Q: The target is a ryanodine receptor Ryr domain-containing protein, possibly a single domain of it: MPVDWVARICHEANRAVQALTNDPAPSPAWEDAPEWQRESAVAGVETARSGATPEQLHESWRAHKEADGWTYGDVKDADAKTHPCLVPYGELPAEQRAKDAIFHAIVRAVS

The starting nanobody, numbered sequentially like the target: EVQLAESGGGLVEPGGSLRLSCAASGRDASYDVLGWGRQAPGKQRELVATIFILGYTKYVDSVKGRFTISRDNAKNTVYLQMNSLKPEDTAVYYCNARAYSYFDEPVTSWGQGTQVTVSS

Predicted starting complex, target first:
Amino acid sequence: MPVDWVARICHEANRAVQALTNDPAPSPAWEDAPEWQRESAVAGVETARSGATPEQLHESWRAHKEADGWTYGDVKDADAKTHPCLVPYGELPAEQRAKDAIFHAIVRAVS
Amino acid sequence: EVQLAESGGGLVEPGGSLRLSCAASGRDASYDVLGWGRQAPGKQRELVATIFILGYTKYVDSVKGRFTISRDNAKNTVYLQMNSLKPEDTAVYYCNARAYSYFDEPVTSWGQGTQVTVSS
């Protein structure tokens, strides 16, 4: 299945989860999503296909943020450089880990 | 933080070719989305080619069929092969790395740029 098609499926699956959990900042439909969101989904598909786990991707992102001066904070604040997901993967809320698990399950199912 | 160093720019006649290289250092960029952007005088910088970690690529229409992006993760390097160059391709070319997570905008890095001039 083409990477763009899998990425779209994953994006729309995440939107379904956001609707069920009343996410305060739901993603737009794929056709209306900003390019960085579409690109993020494509990158995620290729990362999952490469064999990288959700934990590996999270820890890589965390290392990049920390190298750029970001630290943990209860809210995302670009001025203070704080982010609530700047914790080890195992300390992420179960809801966040579930989104990652669903993403990888879809990629495996259609590969 | 990733450091990006471009090379391979220069002066070339229309119809000619150049190969740009960009070495990444300071961290492993194997999971980054890599790309090339360009900025012509008086214009905003635009991404023209993107490559993902398994080799999926995207191009803007103006360079499709003429430019080829590639990556060598063992060398932490991205390349842009530019063929059939036109005067309209004249610009400073910048290497780009975007580190994504599922939840957030990417961490984006740009290089210092290398000048490409297509002129008779």

A: Every structure and binding outcome here is computed, and none is measured.

Q: The first trial is R27Y, in the binder's CDR1, where Arg27 touches and hydrogen-bonds to the target's His64. Is it predicted to compromise binding?

A: No, it's an improvement, and this becomes the incumbent, the best design so far. Tyr27 rests against His64 without the hydrogen bond, and the binder's Val2 gains contact with the target's Ala67 and Asp68. An aromatic ring may suit the histidine better.

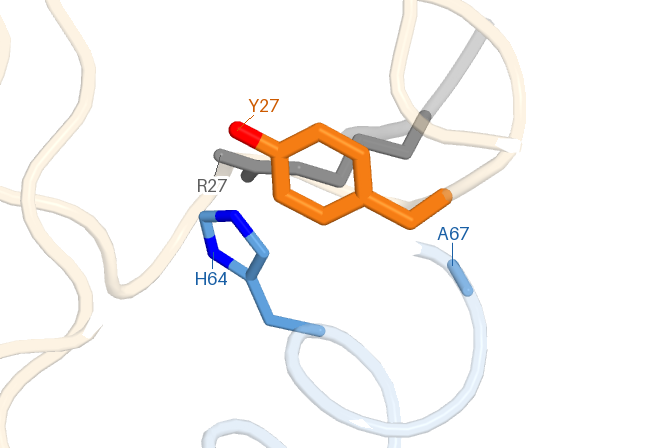
R27Y beside the target's His64 and Ala67, with the old side chain gray, the new one orange and target residues blue. Here and below, any dashes link polar atoms that lie close in one sampled model; a bond that most other predictions lack is treated as absent in the text.

Q: In CDR2, Phe52 lies against the target's Glu39, Val42, Ala43 and Glu46. Does F52K reduce predicted affinity?

A: No, it raises it, so the substitution is kept. Lys52 touches only Glu46 but forms a salt bridge with it. Complementary charge probably serves this acidic patch better than a greasy ring.

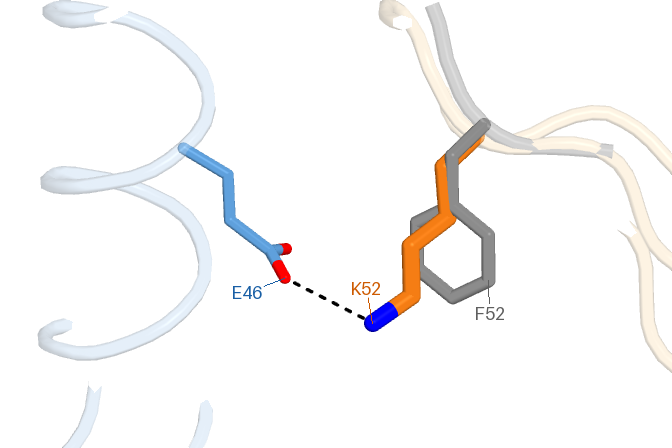
F52K near the target's Glu46, with the old binder laid onto the new pose.

Q: In CDR3, Glu105 touches the target's Trp36 and hydrogen-bonds through its backbone to Trp61. Should E105Y bind more tightly or more loosely than the incumbent?

A: Far more loosely, as modelled. Tyr105 keeps both interactions, so its own contacts don't explain the drop.

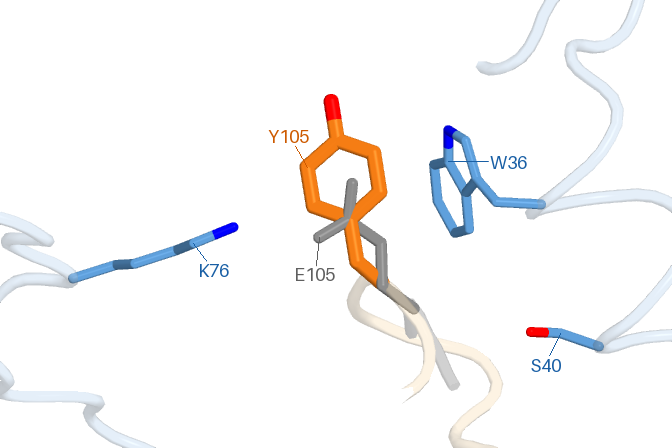
E105Y with the target's Trp36, Ser40 and Lys76.

Q: Tyr102, also in CDR3, nestles among the target's Gly44, Pro54, Leu57, Asp100 and Phe103 and hydrogen-bonds to His104. Tighter or looser predicted binding after Y102F?

A: Looser. Phe102 retains only Asp100 and Phe103. The missing hydroxyl removes the bond to His104, which likely helps seat the ring.

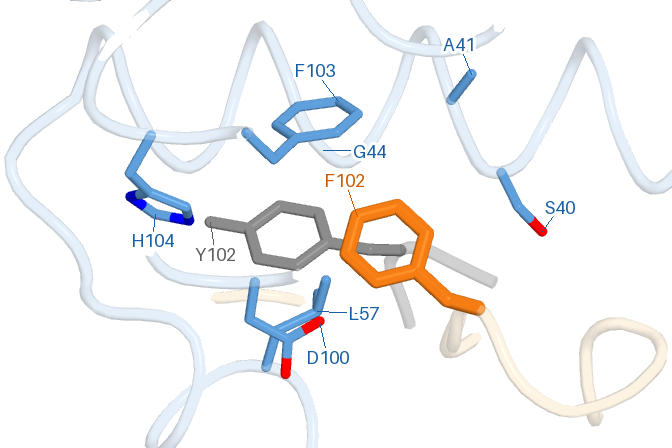
Y102F among the target's Gly44, Leu57, Asp100, Phe103 and His104.

Q: Does Y102W, at that same pocket, compromise modelled binding?

A: Yes, severely. Trp102 touches the target's Phe103 and hydrogen-bonds to Asp100, but loses the other partners, His104 included. The larger ring probably cannot settle where tyrosine does.

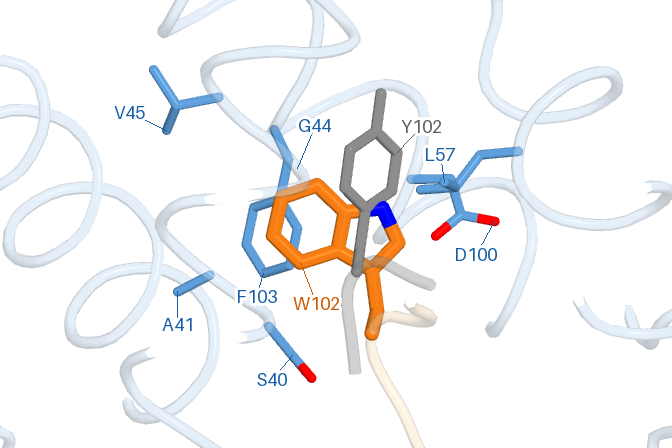
Y102W among the target's Gly44, Leu57, Asp100 and Phe103.

Q: Nearby, the binder's Tyr100 touches the target's Glu39 and Ala43 and hydrogen-bonds to Glu39. Does Y100R reduce predicted affinity?

A: Yes, greatly. The modelled arrangement is too uncertain to read contacts from, so the cause is unclear. A neighboring glutamate is evidently not enough to recommend arginine.

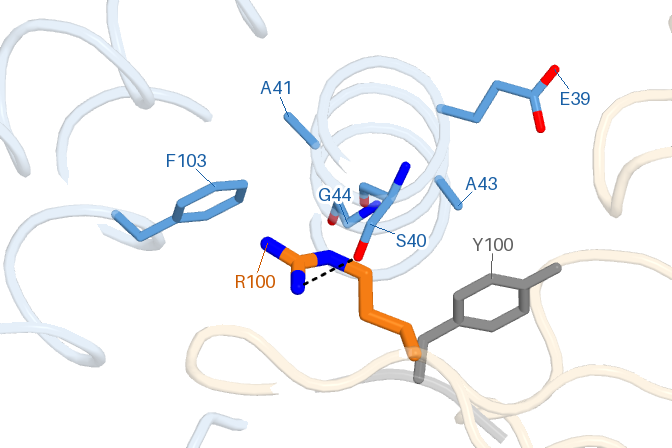
Y100R with the target's Glu39, Ser40 and Ala43.

Q: In the incumbent, Tyr27 now touches the target's Ala63 and His64 and hydrogen-bonds to His64. Is Y27L expected to bind more tightly or more loosely?

A: Much more loosely. Leu27 reaches both residues but offers neither a flat ring nor a hydrogen bond, which suggests that hydrophobic contact alone is insufficient.

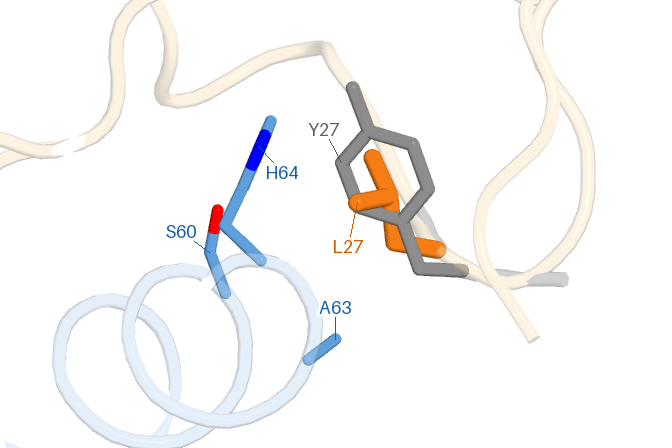
Y27L beside the target's Ser60, Ala63 and His64.

Q: Lys52 has its salt bridge to the target's Glu46. Tighter or looser predicted binding after K52H?

A: Far looser. His52 still touches Glu46, but the bridge is gone, probably because histidine is shorter and mostly uncharged.

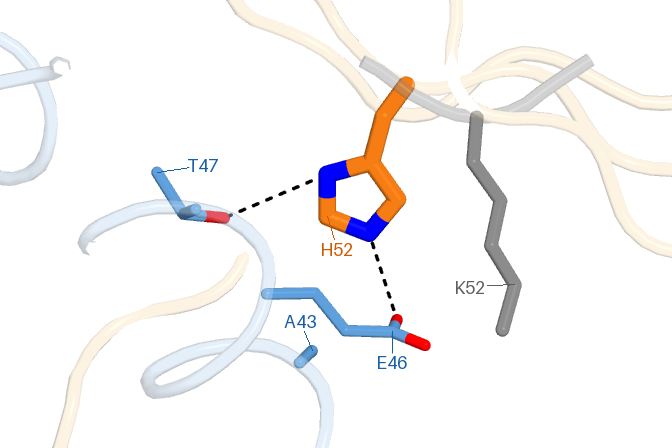
K52H near the target's Ala43, Glu46 and Thr47.

Q: Ala99 in CDR3 sits against the target's His64. Is A99V predicted to compromise binding?

A: Yes, badly. Val99 touches Ser60 and Trp61 as well, but the binder's Arg98 and Tyr100 lose their bonds to Glu39, and Tyr27 loses its bond to His64. The added bulk may push these neighbors out of place.

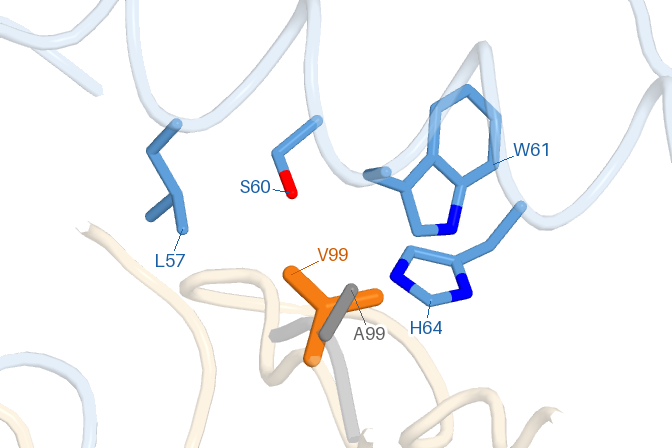
A99V with the target's Ser60, Trp61 and His64.

Q: Asp104 in CDR3 forms a salt bridge with the target's Lys76, touches Trp61 and His83, and hydrogen-bonds to His83 and, through its backbone, to Ser40. Does D104N reduce predicted affinity?

A: No, it raises it, making a new incumbent. Asn104 gives up the salt bridge but keeps the hydrogen bonds and the Trp61 contact. Lost contacts don't explain a gain, though a neutral amide may be easier to bury than a charge.

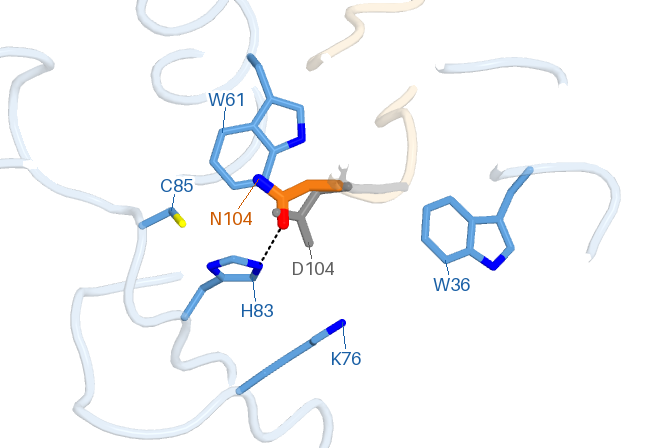
D104N with the target's Trp61, Lys76 and His83.

Q: Y27R restores the original arginine in place of the tyrosine at the target's Ala63 and His64. Should it bind more tightly or more loosely than the incumbent?

A: The prediction is far looser binding. Arg27 now touches only Ala63 and loses His64, again suggesting that the histidine favors an aromatic partner here.

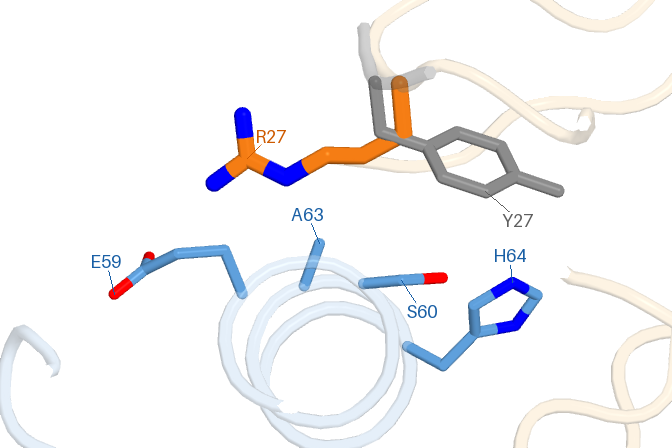
Y27R beside the target's Ala63 and His64.

Q: Ser109 in CDR3 also hydrogen-bonds to the target's His64. Tighter or looser modelled binding after S109V?

A: Looser. Val109 touches His64 but cannot hydrogen-bond through its side chain, and the binder's Tyr27 loses its bond there too. A small hydroxyl seems to suit this polar cluster better.

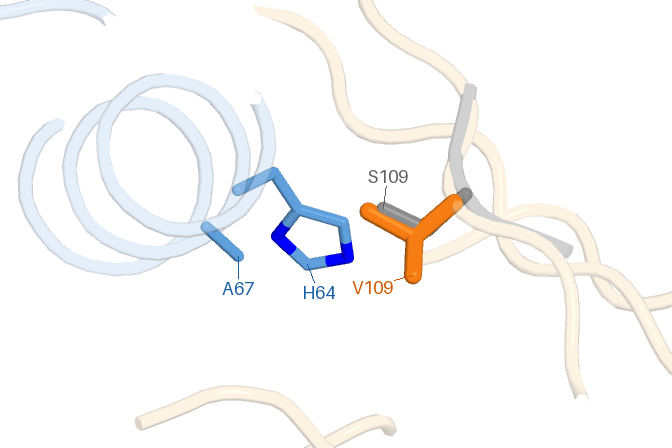
S109V beside the target's His64 and Ala67.

Q: Asp32 in CDR1 hydrogen-bonds to the target's Ser60 and His64. Does D32Y compromise predicted binding?

A: Yes, heavily. Tyr32 touches both and hydrogen-bonds to His64 and the Ser60 backbone. However, the binder's Tyr27 and Tyr31 lose their bonds to His64 and Gln56, respectively, so the ring may crowd its own loop.

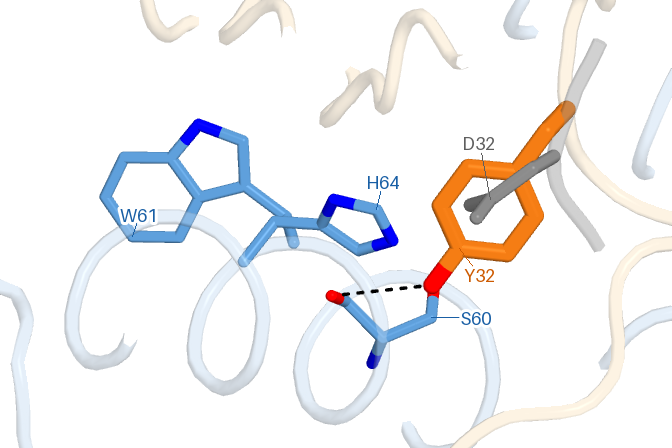
D32Y with the target's Ser60, Trp61 and His64.

Q: Y100W replaces the tyrosine at the target's Glu39 and Ala43. Does it reduce computed affinity?

A: Yes, sharply. Trp100 touches both and adds Ser40, but loses the hydrogen bond to Glu39. The binder's Tyr102 and Asn104 also lose their bonds to His104 and Ser40, respectively, hinting that the bulkier ring shifts CDR3.

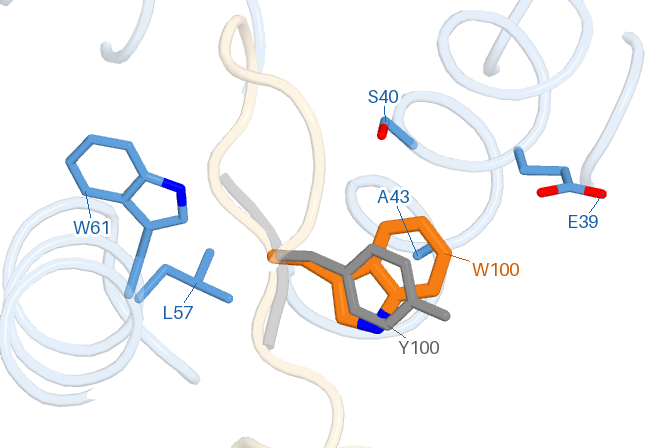
Y100W with the target's Glu39, Ser40 and Ala43.

Q: K52R changes the lysine paired with the target's Glu46. Is the variant predicted to bind more tightly or more loosely?

A: Neither; it binds about as well in the model, and the incumbent keeps its lysine. Arg52 preserves the salt bridge. Taken with phenylalanine and histidine, this suggests that positive charge is what counts.

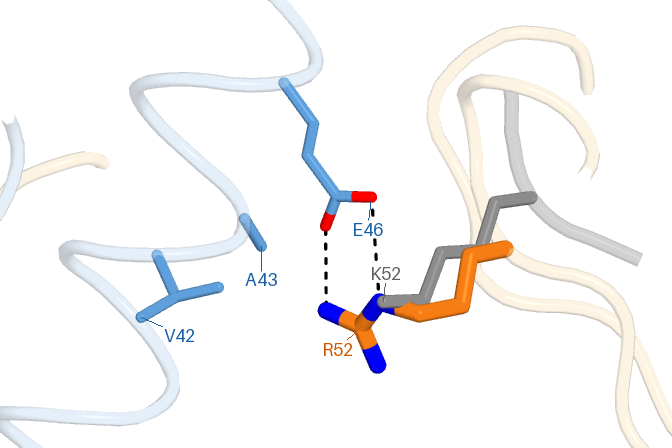
K52R near the target's Val42, Ala43 and Glu46.

Q: Tyr31 in CDR1 touches the target's Ala52 and Gln56 and hydrogen-bonds to Gln56. Tighter or looser predicted binding after Y31R?

A: Looser. Arg31 makes the same contacts, so they leave the difference unexplained.

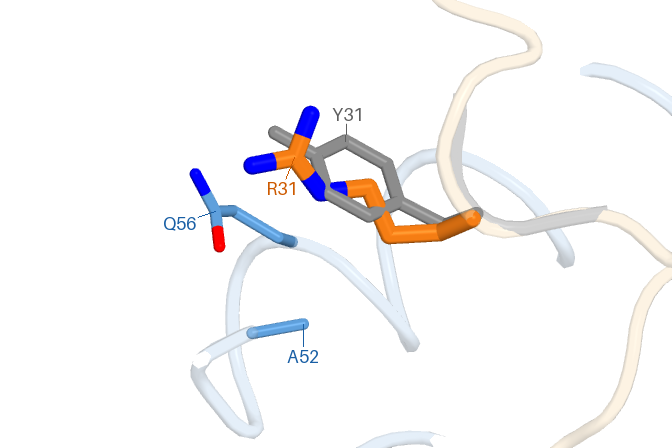
Y31R beside the target's Ala52 and Gln56.

Q: Which design is best overall?

A: The one carrying R27Y, F52K and D104N. It is predicted to bind far better than the start, with a confidently modelled interface.

Its sequence: EVQLAESGGGLVEPGGSLRLSCAASGYDASYDVLGWGRQAPGKQRELVATIKILGYTKYVDSVKGRFTISRDNAKNTVYLQMNSLKPEDTAVYYCNARAYSYFNEPVTSWGQGTQVTVSS

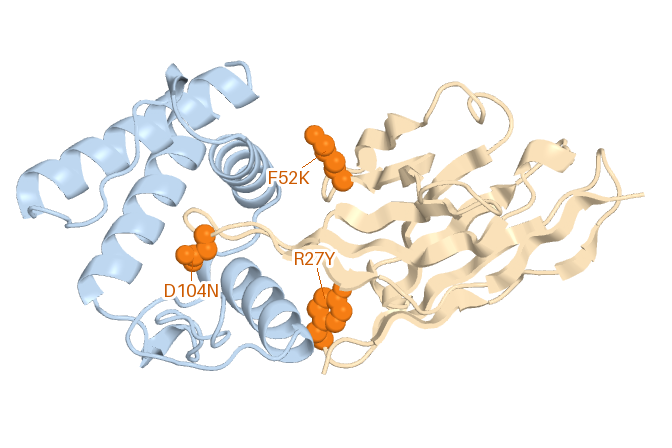
The final complex, with the target pale blue, the binder pale orange and the side chains that differ from the start as orange spheres.

Q: What does this target want from a binder?

A: Around the target's His64, the predictions favor tyrosine at binder position 27 and small side chains alongside it: Asp32 and Ser109 for hydrogen bonds, and Ala99 for a close fit. Opposite the target's Glu46, they favor lysine or arginine at 52.

In CDR3, they favor tyrosine at 100, bonding to the target's Glu39, and at 102, filling the pocket by Leu57, Phe103 and His104. Neutral asparagine is preferred to aspartate at 104. The binder's Tyr31 and Glu105 are also worth keeping, though each faces only one alternative here.

The predictions disfavor extra bulk at 32, 99 and 105, tryptophan at 100 or 102, arginine in place of the tyrosines at 27, 31 and 100, and removing the hydroxyls at 102 and 109. Touching more of the target is no advantage in these models when the surrounding hydrogen bonds are lost.